Scientist: The target is a phycobilisome protein from Oscillatoriales: MHPELLSLLETAEQRYLEPKEIELYRRHAASLNRRLQTYELLREQETNIFQAIADGLVKILPNESEQNLERCLKYWLLIVRYSATAMLINDLSYLQNRLQDWVKGFLETYETYQIDVQIYELLMQESTNHLSPDDLRLLEPVFQKAKDLIIPTETGNS

The starting minibinder is: MSKEEKQLERLKKRFARTVKKLKKNDLSEKEMIVVLKTIVVKAEIDVPLKVLKEAIKKLLELIEDFDDESAKNFKKELKEILKEEDN

Backbone model:
């Protein structure tokens, strides 16, 4: 939730909001409603997007086992859900907190780099097919953050 | 208290405080529903389903008298969550 909106809710615990503060709340509530619409659309399109990613993935990586592809797709479904929540509440640290320790444990256990790269590329492509440019504008920062956490570029490779 | 009991207490308090604060400041039901729905959506990810269901029962009590179309739709969505099977 937008930091200014959270601050207004905190102030309202201590005193009545002034008319100017109520106007600010209404502006942030309208912005939040727009984000909620994008969130709901992404959740509604989730099956279509991930079916298209799965279809593309088996074509791009024909030598990968179906078990490995399915395991990564299940994790990326969670990543997209956490990303959508981070977009909704406008809080990138939420995404980092949910992914950082879980992702580190997973990446140390399984070598999935090539699959993750392809899933991300297909995710961006298929999101363009199922979402409006305005929806994508809200999601791109959180998808980029998820990419940075899941598919880190080593310092020597940057 | 157990982790789930703490989560439930925090979520119930957040709903009650939010409804109380927003009613106090004469905000519309539509404006309140946007904030309340955001809290529910986040909780669907953050807490076990059985914790969410108990908190939703409290939320439905708090907004029972809401009659805006967005509030009626939200109540229907909340009742659908109550029907979901626990794991």
């Amino acid at each position: 939730m937008h930091p200014e909106l959270l601050s207004l809710l905190e102030t309202a615990e201590q005193r009545y909001l002034e008319p100017k503060e109520i106007e600010l709340y209404r502006r942030h509530a309208a912005s939040l409603n727009r984000r909620l619409q994008t969130y709901e659309l992404l959740r509604e399109q989730e099956t279509n997007i991930f079916q298209a990613i799965a279809d593309g993935l088996v074509k791009i990586l024909p030598n990968e086992s179906e078990q490995n592809l399915e395991r990564c797709l299940k994790y990326w479904l969670l990543i997209v859900r956490y990303s959508a929540t981070a977009m909704l509440i406008n809080d990138l640290s939420y995404l980092q907190n949910r992914l950082q320790d879980w992702v580190k444990g997973f990446l140390e256990t399984y070598e999935t780099y090539q699959i993750d790269v392809q899933i991300y590329e297909l995710l961006m492509q298929e999101s363009t097919n199922h979402l409006s440019p305005d929806d994508l504008r809200l999601l791109e920062p959180v998808f980029q953050k998820a990419k940075d956490l899941i598919i880190p570029t080593e310092t020597g490779n940057s | 208290m157990s982790k789930e009991e703490k989560q439930l207490e925090r979520l119930k308090k957040r709903f009650a405080r939010t409804v109380k604060k927003l009613k106090k400041n004469d905000l519309s039901e539509k404006e309140m529903i946007v904030v309340l729905k955001t809290i529910v959506v986040k909780a669907e990810i953050d807490v076990p389903l059985k914790v969410l269901k108990e908190a939703i029962k409290k939320l439905l009590e708090l907004i029972e008298d809401f009659d805006d179309e967005s509030a009626k739709n939200f109540k229907k969505e909340l009742k659908e969550i109550l029907k979901e099977e626990d794991n």

Colleague: All the structures and binding effects we discuss are computed, not measured.

Scientist: Asp46→Pro, in the binder's second helix: good idea or bad idea for binding?

Colleague: Neither, really. Predicted binding holds steady, and the template, our best design so far, keeps Asp46. Aspartate hydrogen-bonds to target Tyr94 and forms a salt bridge with target Arg98, which proline only grazes. New contacts may compensate: binder Glu44 pairs with target Arg43, and binder Lys21 meets target Leu9.

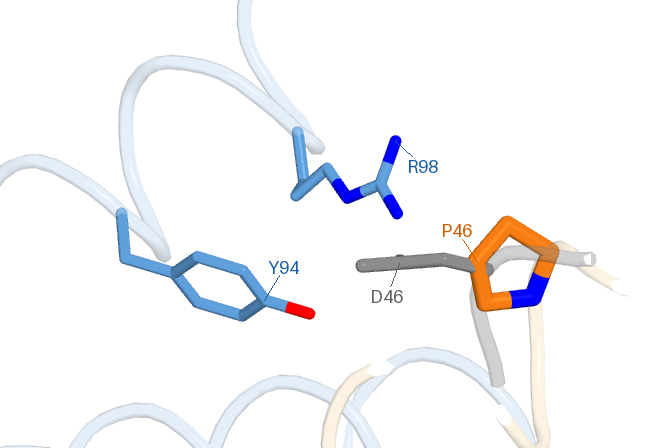
Asp46→Pro, with the old side chain gray, the new one orange, and target Tyr94 and Arg98 blue. Dashes in these pictures mark polar contacts in a single prediction; only those that persist from model to model count as bonds in the text.

Scientist: Would you expect Lys37→Glu, in the same helix, to loosen the binder's hold?

Colleague: Yes, the predicted hold loosens greatly. Lysine rests on target Leu36 and forms a salt bridge with target Glu40. The candidate has no reliable bound structure, but glutamate would plausibly turn that attraction into repulsion.

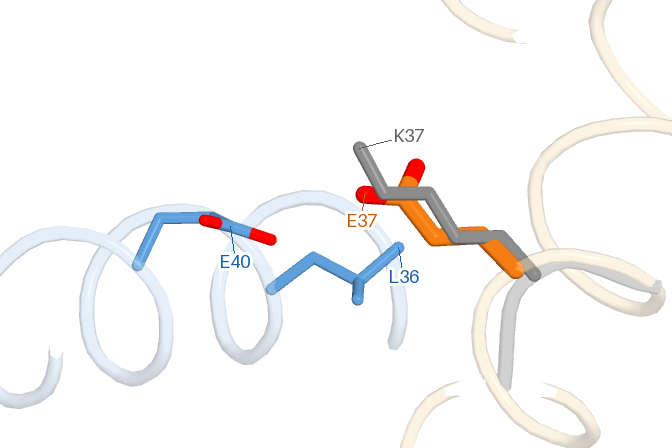
Lys37→Glu beside target Leu36 and Glu40.

Scientist: Would Thr38→Leu, next door, likely compromise the hold?

Colleague: Yes, severely, according to the prediction. Threonine nestles among target Met1, Leu32 and Leu88. With leucine the binder cannot be placed confidently, so crowding is only a guess.

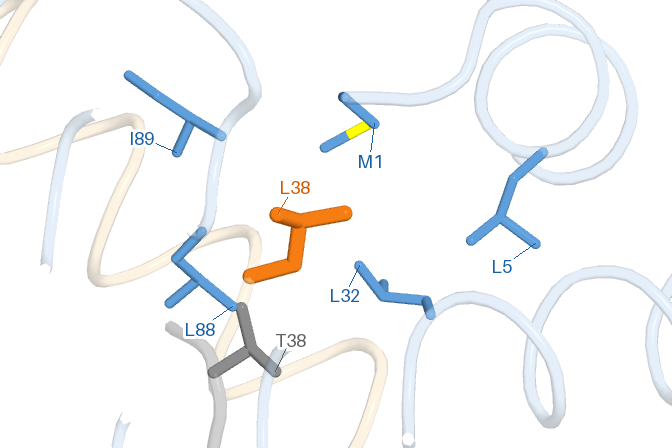
Thr38→Leu among target Met1, Leu32 and Leu88.

Scientist: Asn25→Gly, in the first helix: good idea or bad?

Colleague: Bad; predicted binding drops. Asparagine lies against target Leu17 and hydrogen-bonds to its backbone. Glycine has no side chain to do either and can destabilize helices, though this candidate's bound arrangement is uncertain.

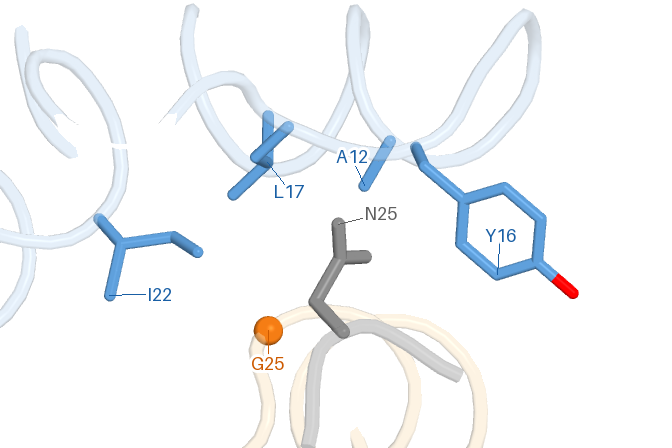
Asn25→Gly near target Tyr16 and Leu17.

Scientist: Would you expect Val41→Ile, in the second helix, to loosen the hold?

Colleague: No, it is predicted to tighten it, and Ile41 enters the template. Both side chains touch target Tyr39 and Leu88, so the extra carbon may fill that hydrophobic patch better. Binder Leu27 also gains contact with target Arg26.

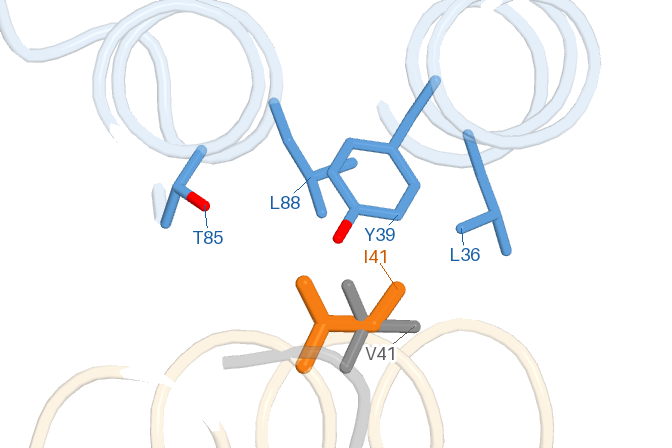
Val41→Ile against target Tyr39 and Leu88.

Scientist: On this new template, would Thr38→Leu compromise the hold?

Colleague: Yes, the computed loss is again large. Threonine's fit against target Met1, Leu32 and Leu88 gives way to an uncertain complex, so binder Ile41 apparently makes leucine no more welcome.

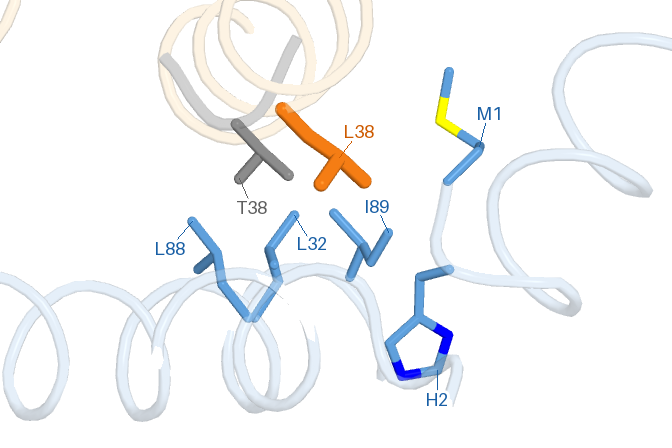
Thr38→Leu on the Ile41 template, with target Met1, Leu32 and Leu88.

Scientist: Is Lys37→Arg a good idea or a bad one?

Colleague: A bad one; modelled binding falls. Arginine keeps the contact with target Leu36 and the salt bridge to target Glu40, and adds packing against the latter. The contacts don't explain the loss, but positive charge alone seems insufficient.

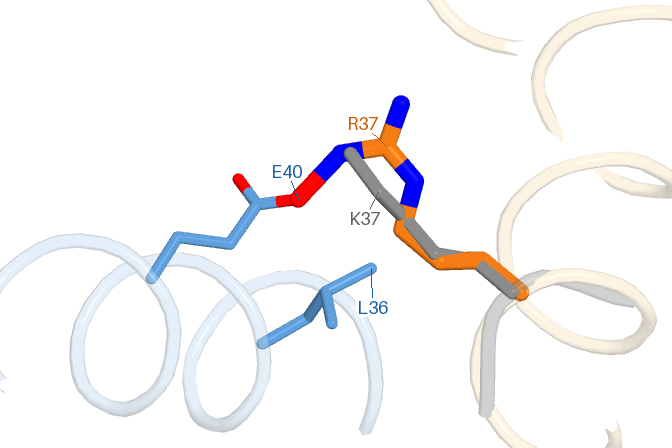
Lys37→Arg beside target Leu36 and Glu40.

Scientist: Should I expect Glu31→Gln, in the second helix, to loosen the grip?

Colleague: Yes, it loosens in the prediction. Glutamate lies along target Arg26 in a salt bridge, while its backbone hydrogen-bonds to target Tyr25. Glutamine hardly reaches either, and binder Leu27 loses its contact with that arginine. Since the shapes are similar, the missing charge probably matters.

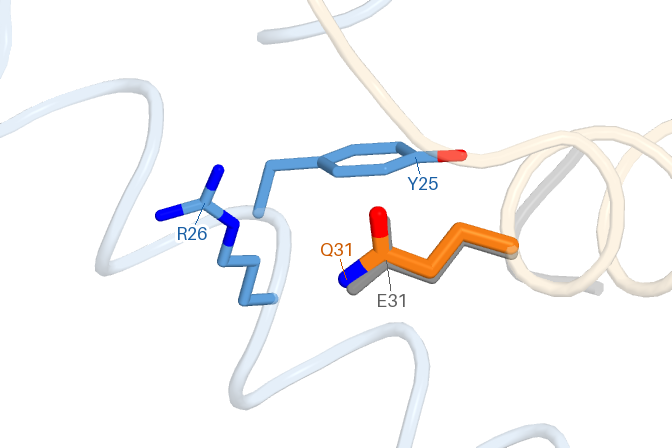
Glu31→Gln with target Tyr25 and Arg26.

Scientist: Would Asn25→Trp likely compromise the hold?

Colleague: Yes, the expected hold is far weaker. No dependable complex emerges. I suspect the bulky rings cannot fit where asparagine reaches the backbone of target Leu17.

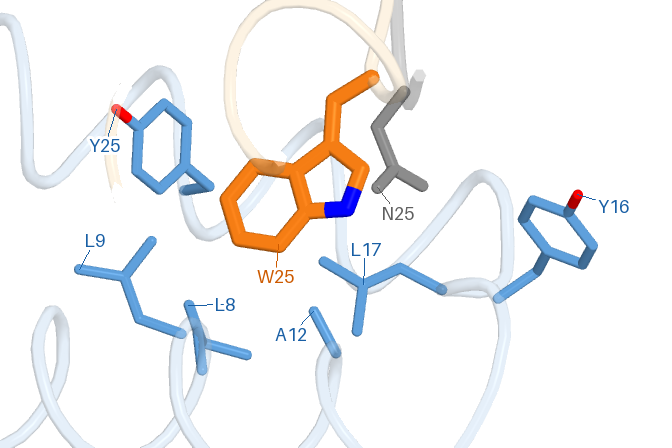
Asn25→Trp near target Ala12, Tyr16 and Leu17.

Scientist: Met32→Ile, in the binder's second helix: good or bad for binding?

Colleague: Good; predicted affinity rises, and Ile32 joins the template. Both residues merely brush target Tyr25, so direct contacts don't account for the gain.

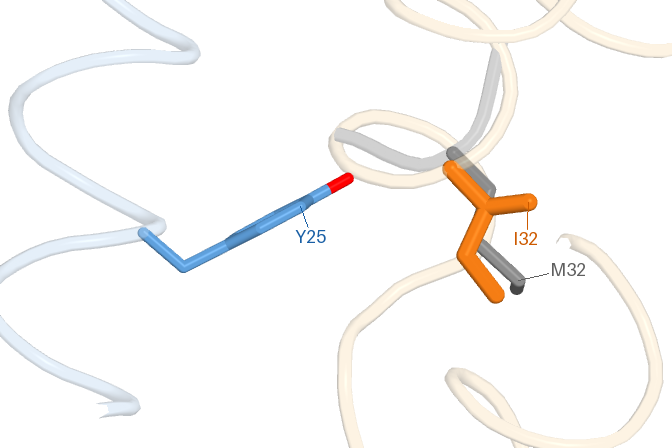
Met32→Ile near target Tyr25.

Scientist: Would you expect Lys24→Trp, in the first helix, to loosen the hold?

Colleague: Yes, the modelled hold loosens. In this template lysine only skims target Tyr16, whereas tryptophan settles against it. That leaves the loss unexplained, and shows that added contact need not help.

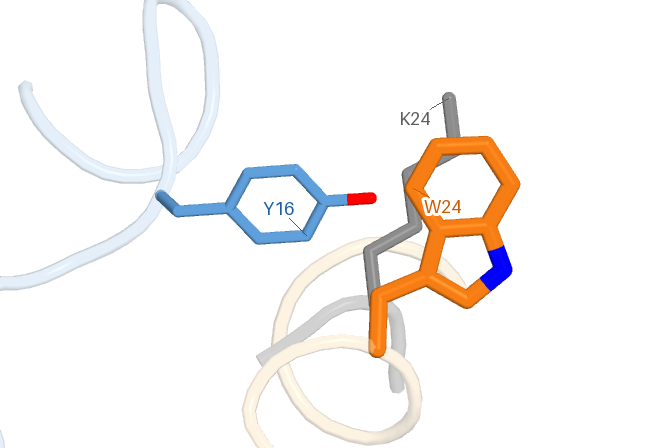
Lys24→Trp beside target Tyr16.

Scientist: Is Leu27→Thr, in the loop between those helices, likely to compromise binding?

Colleague: Yes, predicted binding suffers badly. Leucine leans on target Tyr25 and Arg26. The candidate's placement is unresolved, but threonine may be too short and polar to cover that surface.

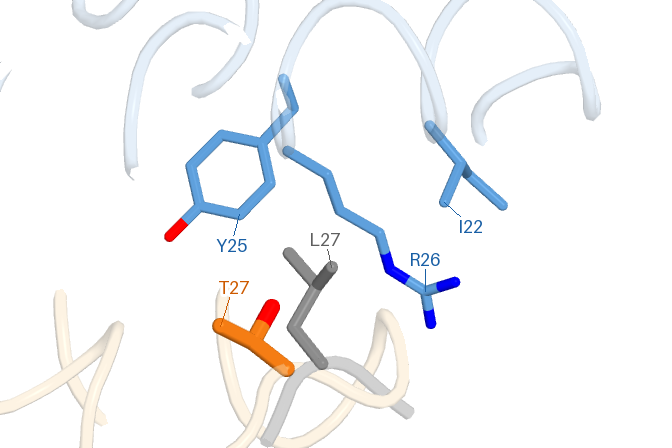
Leu27→Thr with target Ile22, Tyr25 and Arg26.

Scientist: And Leu27→Met: good idea or bad?

Colleague: Bad; computed binding drops, though less than with threonine. Methionine stays on target Tyr25 but trades target Arg26 for Ile22. Together, these mutations suggest that both hydrophobicity and leucine's shape count.

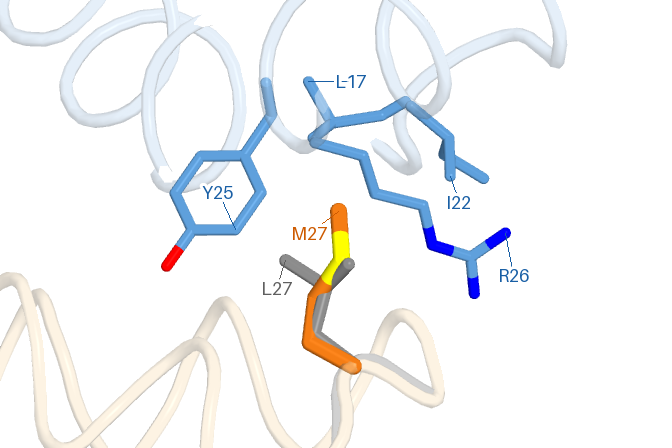
Leu27→Met with target Ile22, Tyr25 and Arg26.

Scientist: Would you expect Glu31→Leu to loosen the hold?

Colleague: Yes, by a large predicted margin. Leucine touches target Ala29, giving up both the salt bridge to target Arg26 and the backbone hydrogen bond to target Tyr25. As with glutamine, removing the charge seems to release an anchor.

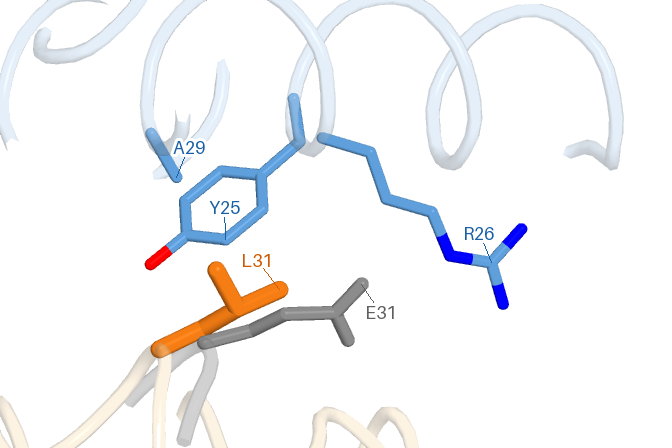
Glu31→Leu near target Tyr25, Arg26 and Ala29.

Scientist: Would Asp46→Met likely compromise the hold?

Colleague: Yes, the prediction is much weaker binding. Aspartate's links to target Tyr94 and Arg98 disappear, methionine finds no lasting partner, and binder Lys42 comes off that tyrosine. Proline lost aspartate's links too, but came with new contacts elsewhere, which may explain the difference.

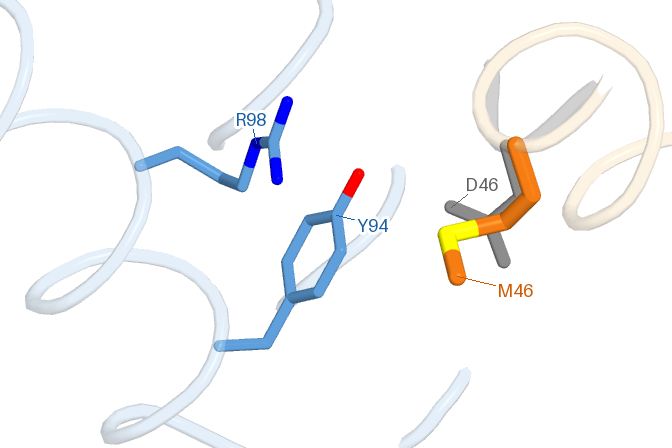
Asp46→Met beside target Tyr94 and Arg98.

Scientist: Thr38→Val: good idea or bad?

Colleague: Bad; predicted binding drops sharply. Valine is about threonine's size and touches the same target Met1, Leu32 and Leu88, so the contacts offer no explanation. Both valine and leucine lack threonine's hydroxyl, hinting that it matters beyond any crowding.

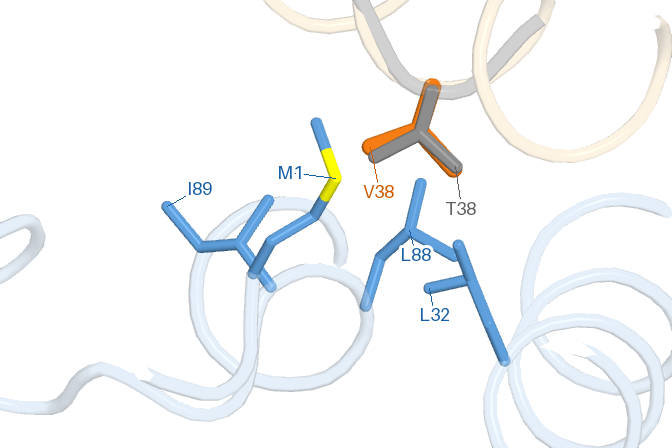
Thr38→Val among target Met1, Leu32 and Leu88.

Scientist: Would you expect Lys21→Ala, in the first helix, to loosen the hold?

Colleague: No, the predicted hold tightens greatly, and the template takes Ala21. Like lysine, alanine sits against target Ala12 and Glu13. Binder Lys24 gains a hydrogen bond to the backbone of target Ala12, and binder Val35 reaches target Leu9, although binder Arg17 loses its salt bridge with target Glu13. A small, helix-friendly residue may let the surfaces settle closer.

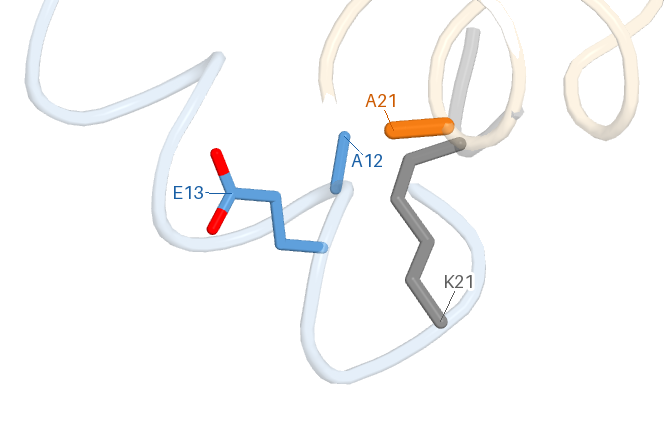
Lys21→Ala against target Ala12 and Glu13.

Scientist: Would Asn25→Met likely compromise the hold?

Colleague: Unlikely; the computed hold stays about the same, and the template keeps Asn25. Methionine retains contact with target Tyr16 and Leu17 and adds target Ala12. That packing may offset the lost hydrogen bonds from binder Asn25 and Lys24 to the target's backbone.

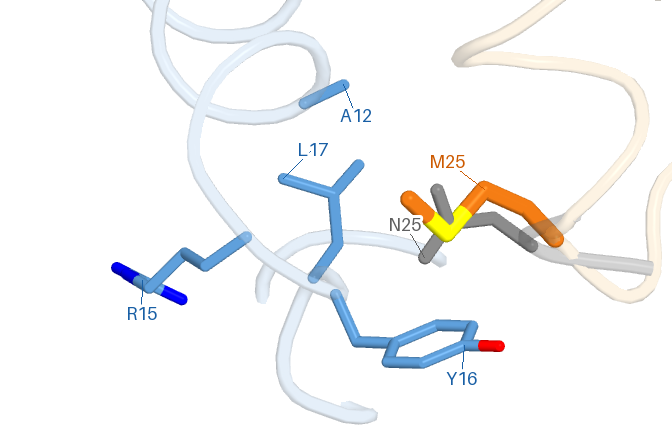
Asn25→Met near target Ala12, Tyr16 and Leu17.

Scientist: Which design comes out best overall?

Colleague: The one carrying Lys21→Ala + Met32→Ile + Val41→Ile, predicted to bind far better than the start: MSKEEKQLERLKKRFARTVKALKKNDLSEKEIIVVLKTIVIKAEIDVPLKVLKEAIKKLLELIEDFDDESAKNFKKELKEILKEEDN

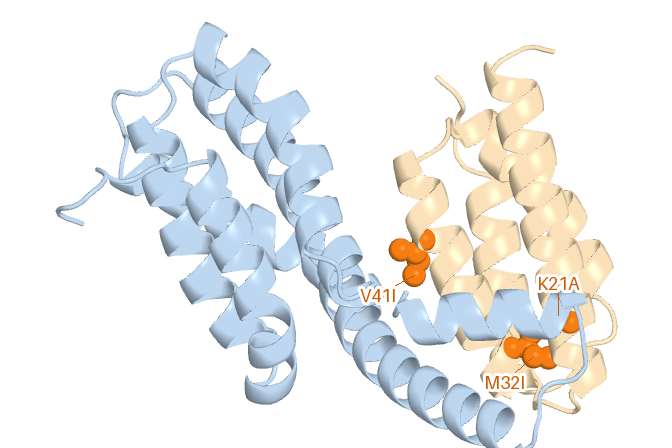
The final complex, with the target pale blue, the binder pale orange, and side chains that differ from the start as orange spheres.

Scientist: So what does this target want from a binder?

Colleague: The predictions favor a closely fitted, mostly hydrophobic center. On the binder's second helix, that means threonine at 38 against target Met1, Leu32 and Leu88, and isoleucine at 41 against target Tyr39 and Leu88. They also prefer leucine at loop position 27, over target Tyr25, and isoleucine at binder position 32, for unclear reasons.

Around that center they favor complementary charges: binder Glu31, Lys37 and Asp46 facing target Arg26, Glu40 and Arg98, respectively, although proline is tolerated at 46 in the starting design. The binder's first helix does best with a small alanine at 21, lysine at 24 reaching the target's backbone, and a medium-sized asparagine or methionine at 25.

In the binder, the predictions argue against tryptophan at 24 or 25, glycine at 25, threonine or methionine at 27, losing the charge at 31, reversing it at 37, and methionine at 46. Even conservative mutations such as Lys37→Arg and Thr38→Val weaken predicted binding while keeping their contacts.